# Tuning a minibinder against a Desulfitibacter protein

The target is a C_GCAxxG_C_C family protein from Desulfitibacter, or possibly one domain of it.

Target sequence: MENQLAKKTCAYFQEGFNCSESMLKAYLDVYKKDPKLGAAASGFGGGIAGKGFTCGAVSGAIIAIGLDYDRQSSEDKELYGKVRDNSRELIEQFTEIHGSSNCKDLQPYDLTTMEGREKLHADPEVMVKCKSYLSSAAKLLEKALK

Starting binder, 71 residues: MSRHRSTTPAGRRRRRRRRRRLEPALQHMDEEQVIDVIIDTAAMVVRSGGSEGHIEVLDIIIDIYAARYPQ

Computed backbone of the complex, before any changes:
């Protein structure tokens, strides 16, 4: 499998985007979607607004699954089931690989503060770990999109 | 590539611990991705003004790469 998604998401992260933005922007780029949709991920960084909840690599991938399946009617329950099931599987497999899907368990900085966000991006060891999370989530996303 | 490795016992223990943390992080990356990480980390070393900690991370990643792709 070509790893174009994993490479692009890590490149966006190196540029300074948060993990959720990096994942969604990479998806939009590789799958030829409207790049303006990338803004939908901004609030999910740092485990949802810095709160340490769901890792941005995971949340960005889940947004991408939703966009790709493109459910437009509340009556399309079968499509909603597919989105939900693929998102759950991604979370479960990510957790098996990395031990948690929660940002607070995966990196040491307080991402509710600008100082914490800056320290994360300046820490070469944590940057490598976050790229590992992005790479894994990208491969799981590709699997979810078939 | 190991020329900046610490020679004190405490420094060697710190480096070994850091390698143990970094190796799993690189485990799921292919060769091209690890090369990209090396390039990105080298850029971080430059931006840090040659910080000892940044140099150590880069040195460890290069050692891991060389061990996986001997040639």
């Amino acid at each position: 499998m070509e790893n174009q998604l994993a490479k692009k998401t890590c490149a966006y992260f190196q540029e300074g985007f948060n993990c959720s933005e990096s994942m969604l922007k990479a998806y939009l780029d590789v799958y030829k979607k409207d790049p303006k949709l990338g803004a939908a991920a901004s609030g999910f960084g740092g485990g949802i607004a810095g709160k340490g909840f769901t890792c941005g690599a995971v949340s960005g991938a889940i947004i991408a699954i939703g966009l790709d399946y493109d459910r437009q009617s509340s009556e399309d329950k079968e499509l909603y089931g597919k989105v939900r099931d693929n998102s759950r599987e991604l979370i479960e497999q990510f957790t098996e690989i990395h031990g948690s899907s929660n940002c607070k368990d995966l990196q040491p900085y307080d991402l509710t503060t600008m100082e914490g966000r800056e320290k994360l991006h300046a820490d070469p060891e944590v940057m490598v770990k976050c790229k590992s999370y992005l790479s894994s989530a990208a491969k799981l996303l590709e699997k979810a999109l078939k | 590539m190991s020329r900046h490795r610490s020679t004190t016992p405490a420094g060697r223990r710190r480096r070994r611990r850091r390698r143990r943390r970094l190796e799993p992080a690189l485990q799921h990356m292919d060769e091209e991705q690890v090369i990209d990480v090396i390039i990105d980390t080298a850029a971080m070393v430059v931006r840090s003004g040659g910080s000892e900690g940044h140099i150590e991370v880069l040195d460890i990643i290069i050692d891991i790469y060389a061990a996986r792709y001997p040639q």

The site is mostly helical. It runs along target residues H121 to K139 and takes in I97, H98 and part of the N-terminal region. Nonpolar side chains such as P124, M127 and V128 sit among charged ones, including E125, K131 and K139. The binder faces this surface with three helices and a loop.

All structures and effects on binding here come from computer prediction, with nothing measured in a lab. Each design adds mutations to the best binder so far, which we call the working design.

## Design 1: M44V/H54A/V57I

Relative to the working design, M44V/H54A/V57I greatly weakens the predicted association. In the binder's second helix, M44 lies against target A122, P124 and M127, and the shorter valine no longer reaches M127. In the third helix, A54 gives up histidine's hydrogen bond to the target's A122 backbone, while I57 keeps valine's contacts with target P124 and E125. Binder R18 also loses its salt bridge to target E125. The blame can't be divided, and we keep the starting binder.

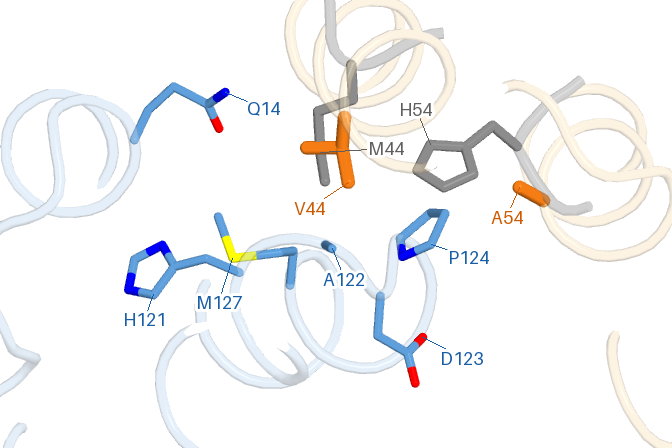
M44V and H54A near target A122, P124 and M127, with old side chains in gray, new ones in orange and target residues in blue. These views use one predicted model apiece and draw its polar contacts as dashes; the description keeps to bonds found in a majority of the models.

## Design 2: M44Q

All told, the M44Q variant is predicted to bind more weakly, so it is set aside. Glutamine is nearly as long as methionine, but it only grazes target Q14, P124 and M127. Its polar amide is probably a poor match for this largely nonpolar patch.

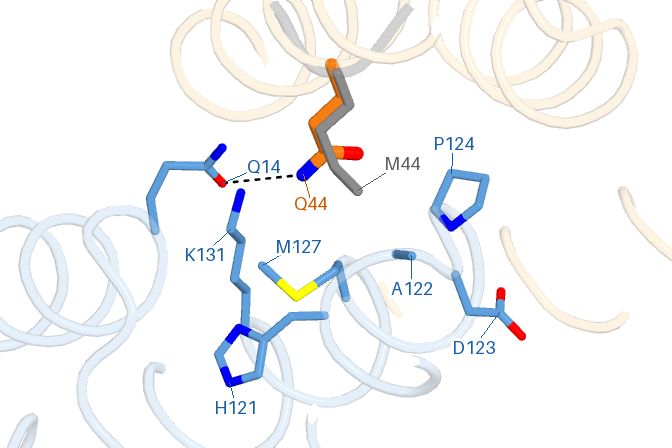
M44Q with target Q14, A122, P124 and M127.

## Design 3: M44V

Swapped into the working design, M44V sharply impairs modelled binding. Valine leaves methionine's patch, just brushing target Q14, and binder H54 loses its hydrogen bond to the target's A122 backbone. Taken with glutamine, this suggests that position 44 needs both reach and nonpolar character. M44 stays.

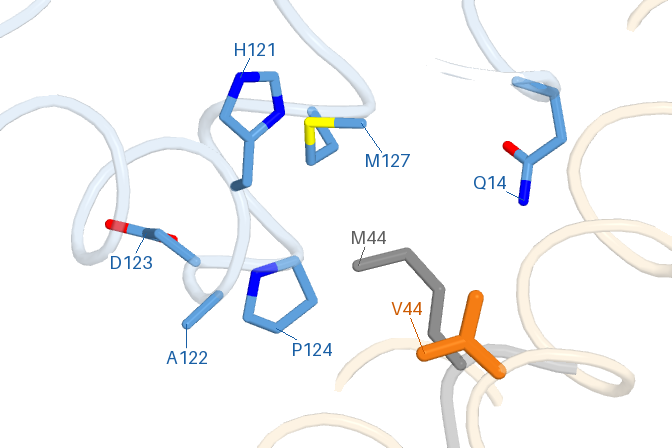
M44V with target Q14, A122, P124 and M127.

## Design 4: D40S/H54A

The computed verdict on D40S/H54A is a weaker binder. In the second helix, serine still touches target Q14 but trades aspartate's salt bridge to target K131 for a hydrogen bond. A54 loses the bond to the target's A122 backbone and hardly meets P124. Either loss could matter, and neither mutation is kept.

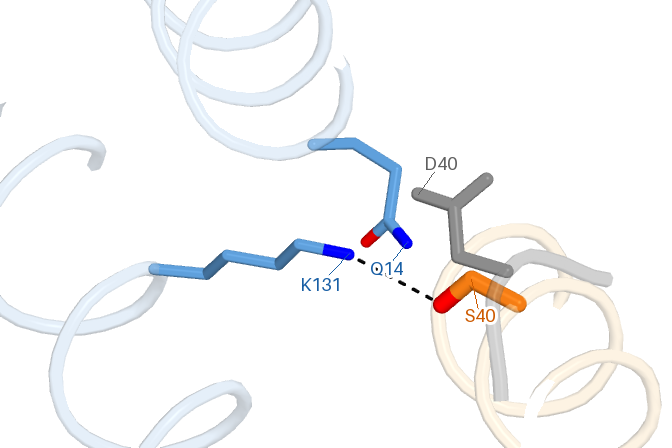
D40S with target Q14 and K131.

## Design 5: Q33E

If Q33E is tested, the prediction is that it will come out ahead of the working design. Q33, early in the second helix, hydrogen-bonds to target N3 and S135. Glutamate lets go of N3, keeps S135 and adds a salt bridge to target K139. A negative charge on a side chain of the same length seems to suit this lysine-rich area, and Q33E joins the working design.

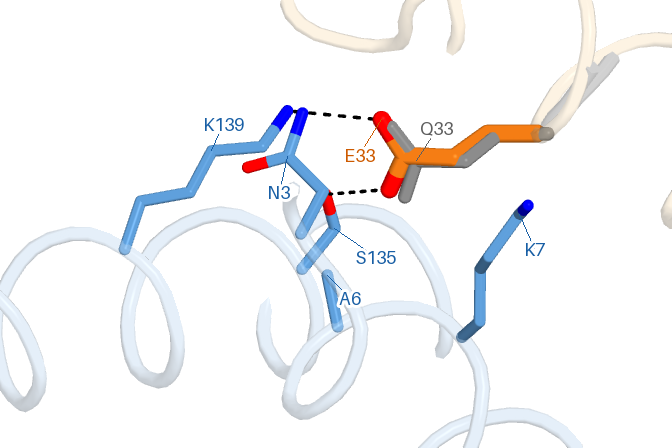
Q33E with target N3, S135 and K139.

## Design 6: R18N/L22R/L26A

Against the target, R18N/L22R/L26A is predicted to perform far worse than the working design. All three positions are in the first helix, where R18 pairs with target E125, L22 rests against E125 and V128, and L26 also covers V128. The variant cannot be placed reliably, so its new contacts are unknown. Removing a charge pair along with that nonpolar cover is a plausible cause, and the design is dropped.

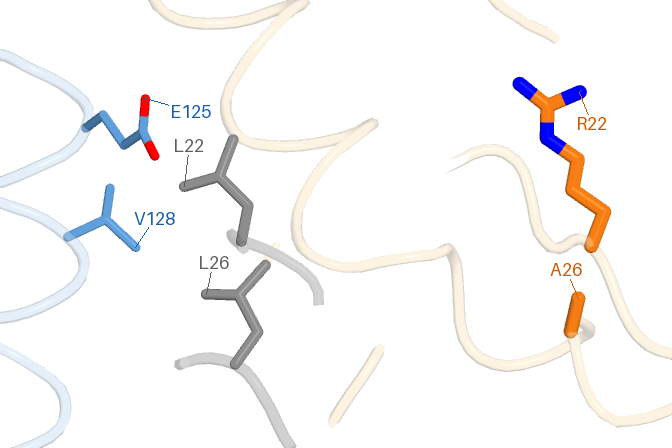
L22R and L26A by target E125 and V128, with the variant overlaid on the earlier design's pose.

## Design 7: E33Q/I61T

E33Q/I61T weakens the predicted association by a wide margin and is discarded. Q33 keeps the hydrogen bond to target S135 and touches K7, but the K139 salt bridge is gone, reversing design 5. In the third helix, I61 only skims target V128, and threonine makes no lasting contact. That small difference at the interface says little about what I61T contributes.

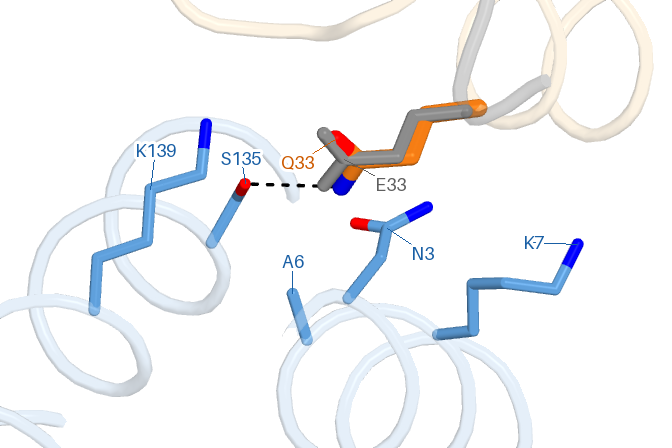
E33Q with target K7, S135 and K139.

## Design 8: V57I/I61Q

Overall, V57I/I61Q is expected to bind much more weakly. The contacts don't explain it: I57 meets target P124 and E125 as valine does, and Q61 skims target V128 as isoleucine does. Both polar replacements of I61 occur in poor designs, so it might support the binder's own fold, but neither is tested alone. V57 and I61 stay.

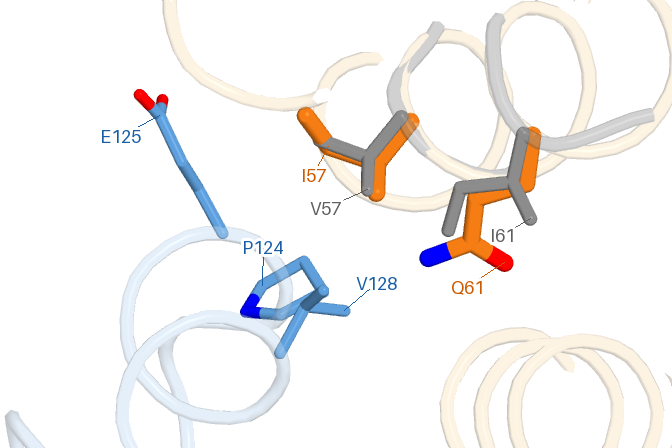
V57I and I61Q with target P124, E125 and V128.

## Design 9: L22H

Placed in the working design, L22H severely impairs predicted binding. Histidine stays against target E125 but loses leucine's contact with V128. A flat, polar ring is probably a poor partner for valine's methyl groups. Since this mutation acts alone, it is good evidence for keeping L22.

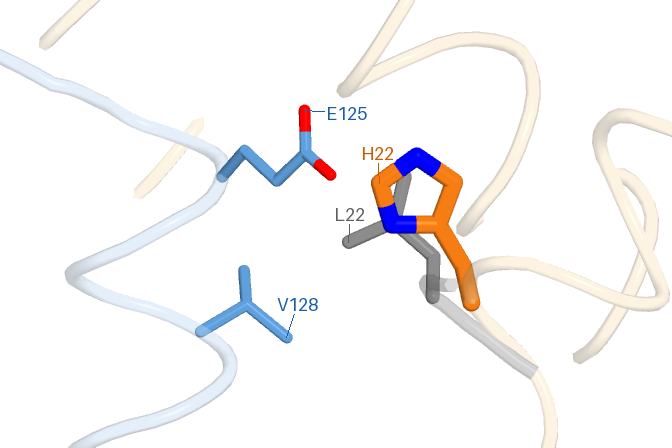
L22H with target E125 and V128.

## Design 10: E32K/D40L

For E32K/D40L, the prediction is an impaired binder. At the start of the second helix, lysine breaks E32's salt bridge to target K7 and only brushes target E2. L40 nestles against target C10, Q14 and K131, with a backbone hydrogen bond involving Q14, but cannot pair with K131's charge. The new packing apparently fails to make up for removing acids near target lysines, and we keep neither mutation.

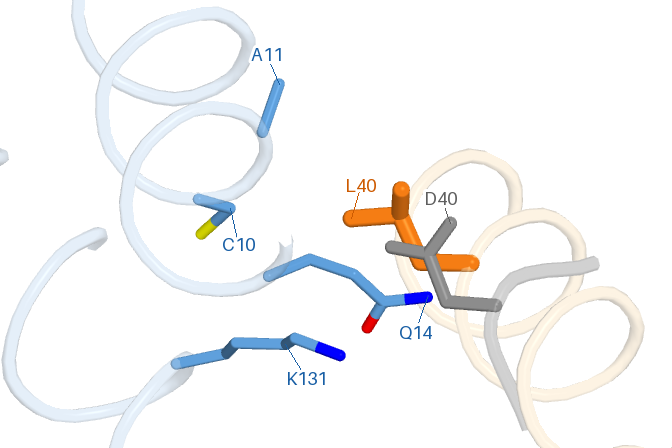
D40L with target C10, A11, Q14 and K131.

## Design 11: A25H

In a test, A25H should come out about level with the working design, by the computed result. Alanine, in the first helix, touches target K129. Histidine extends that contact to S132 and Y133 and hydrogen-bonds to S132. Meanwhile, binder L26 slips off target V128 and binder M44 off A122 and P124, which may cancel the gain. The working design is unchanged.

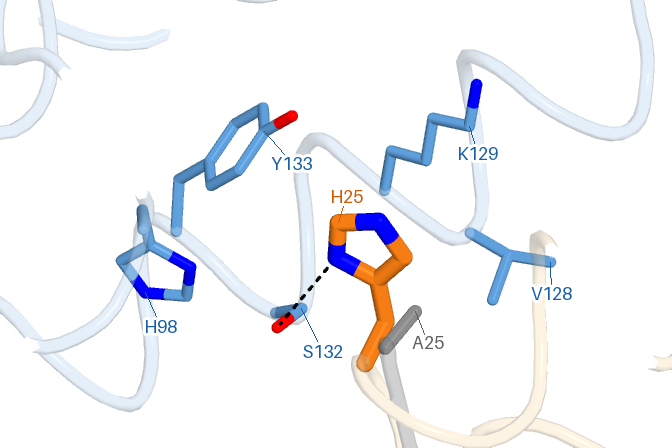
A25H with target K129, S132 and Y133.

## Design 12: D30E/G53K

D30E/G53K performs better than the working design in the prediction. In the loop, E30 touches target N3 in place of aspartate's hydrogen bond. In the third helix, where glycine has no steady contact, K53 forms a salt bridge with target D123 and leans on P124. Target K7 also switches its salt bridge from binder E32 to D36.

The new pairing with D123 is an appealing explanation, though the two mutations aren't separated. Both are carried forward.

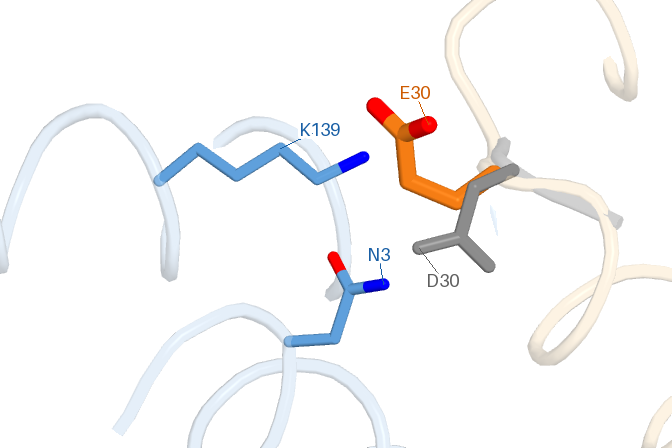
D30E with target N3 and K139.

## Design 13: R18Q/E33D/V57A

Compared with the working design, R18Q/E33D/V57A greatly weakens the modelled association. Q18 reduces the salt bridge with target E125 to a hydrogen bond. D33 keeps its charge but loses its bonds to target S135 and K139, probably because it is shorter. A57 holds on to target P124 but not E125. Any of these could contribute, and none is kept.

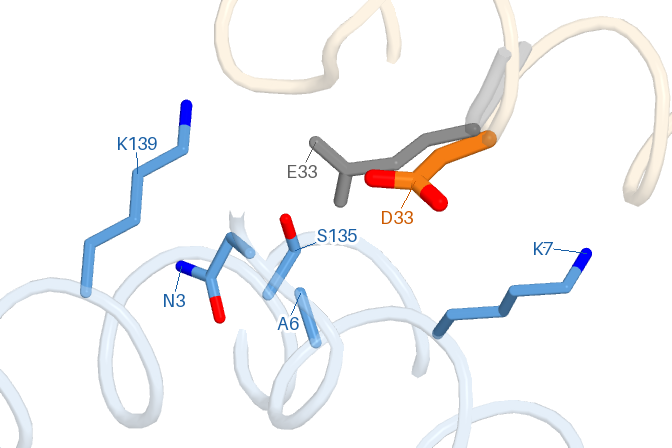
E33D with target A6, K7, S135 and K139.

## Design 14: R20A/A25H/H28L

Taken together, R20A/A25H/H28L is predicted to bind more strongly, and it becomes the working design. Position 20, in the first helix, has no steady target contact before or after. H25 again lies against target K129, S132 and Y133 and hydrogen-bonds to S132. At the helix's end, L28 keeps histidine's contact with target I97 and the backbone hydrogen bond with K139. Binder E30 gains a salt bridge to K139.

Leucine may suit the nonpolar I97 better than histidine does. Still, A25H alone is neutral in design 11 and the others aren't isolated, so the credit goes to the set.

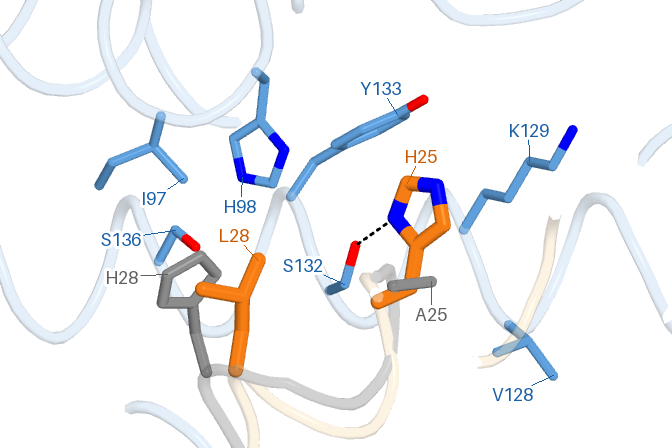
A25H and H28L with target I97, K129, S132 and Y133.

## Design 15: L28N/E30D

Introducing L28N/E30D impairs predicted binding. N28 keeps the backbone hydrogen bond with target K139 but loses the contact with I97. D30 only grazes target N3 and K139, giving up the salt bridge. A nonpolar contact and a charge pair disappear together, so either may be responsible. L28 and E30 stay.

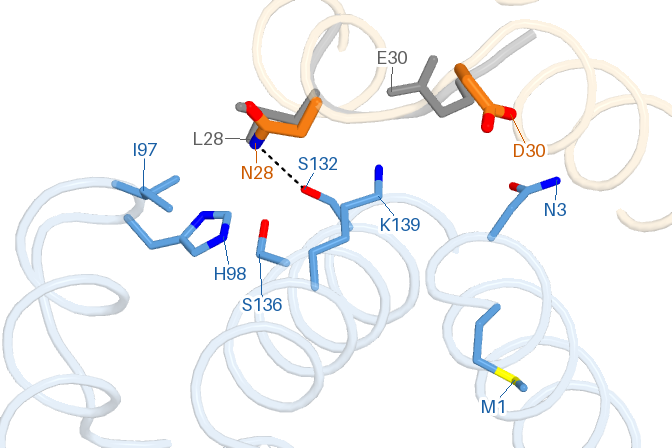
L28N and E30D with target N3, I97 and K139.

## Design 16: L22R/E30Q/E33Y

The computed verdict on L22R/E30Q/E33Y is a much weaker binder, and it is dropped. No dependable binding position emerges, so we can reason only from what is removed. Arginine replaces the leucine that covers target V128, while glutamine and tyrosine replace the acids that pair with target K139. Earlier designs suggest that both changes could be costly.

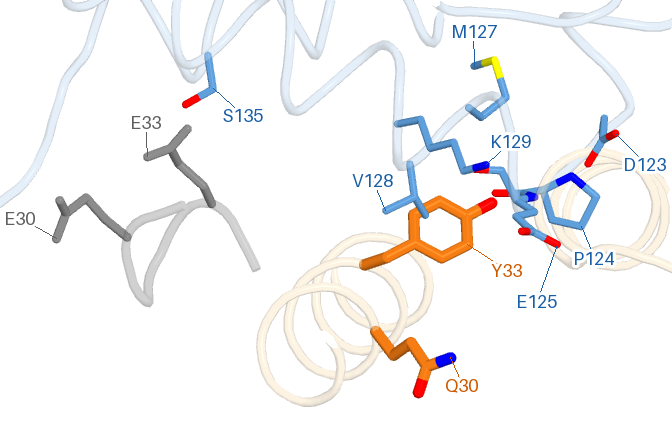
E33Y and E30Q, with the variant overlaid on the earlier design's pose and target P124, E125, V128 and S135 drawn.

## Design 17: L28R/E30F/E33R

If tested, L28R/E30F/E33R is expected to fall far behind the working design. Again, the variant's placement is too uncertain to read contacts from. It removes the leucine beside target I97 and the acids that pair with target K139, and the new arginines might be repelled by that lysine. Nothing is carried forward.

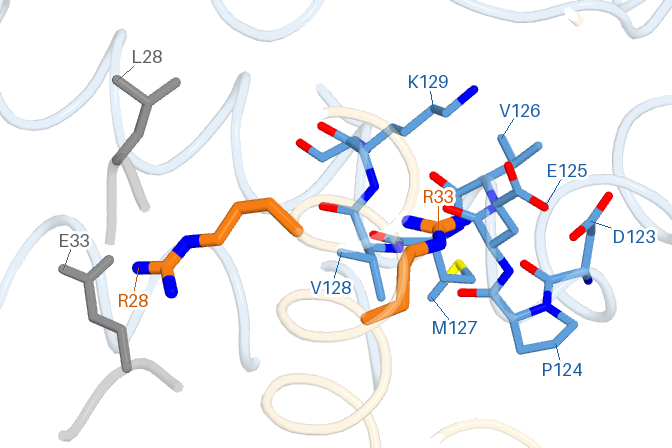
L28R and E33R, with the variant overlaid on the earlier design's pose and target D123, P124, E125 and V128 drawn.

## Design 18: R21N/L28S/V57L

Against the target, R21N/L28S/V57L fares far worse in the prediction. In the first helix, N21 loses arginine's salt bridge to target E125, and S28 keeps the backbone bond with target K139 but no longer touches I97. L57 retains valine's contacts with target P124 and E125, while binder L26 comes away from target V128 and M44 from A122. The losses can't be traced to one mutation, and the working design stands.

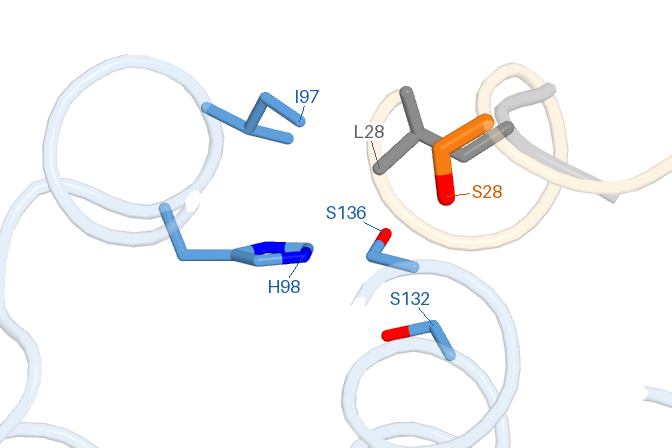
L28S with target I97, H98, S132 and S136.

## What this target wants from a binder

The best binder overall is design 14, which carries R20A/A25H/H28L/D30E/Q33E/G53K. It is predicted to bind far better than the start, and its interface is modelled with confidence.

Final sequence: MSRHRSTTPAGRRRRRRRRARLEPHLQLMEEEEVIDVIIDTAAMVVRSGGSEKHIEVLDIIIDIYAARYPQ

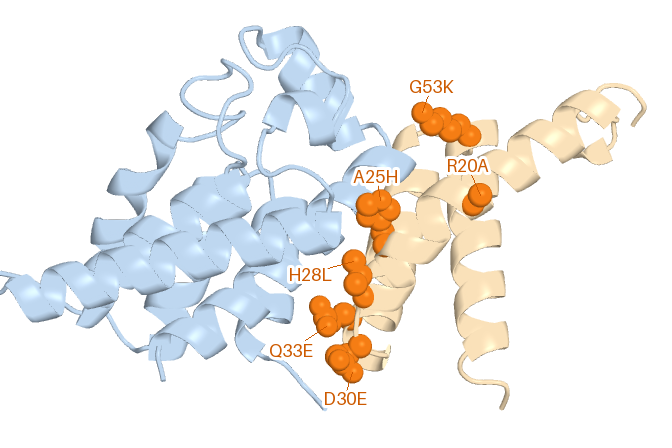
The whole final complex, with the target in pale blue, the binder in pale orange and side chains that differ from the start as orange spheres.

The predictions favor nonpolar side chains over the target's A122 to V128 stretch. The clearest cases are a long, flexible methionine at binder position 44, reaching target A122, P124 and M127, and a leucine at 22 against target V128. With less direct evidence, they also favor L26 on target V128, V57 on target P124 and L28 on target I97.

Around those contacts, the predictions favor matched charges. Glutamate at binder position 33, pairing with target K139, has the firmest support. Binder E30 shares that lysine, D36 and D40 meet target K7 and K131, R18 and R21 meet target E125, and K53 meets target D123. Binder H25 and H54 add hydrogen bonds to target S132 and the A122 backbone. None of these further contacts is shown to help on its own.

The changes to avoid, according to the predictions, are shortening binder M44, making position 22 or 44 polar, and removing or shortening the acids that face target K139. Replacing binder V57 or I61 also calls for caution, since every combination that does so is predicted to bind far more weakly.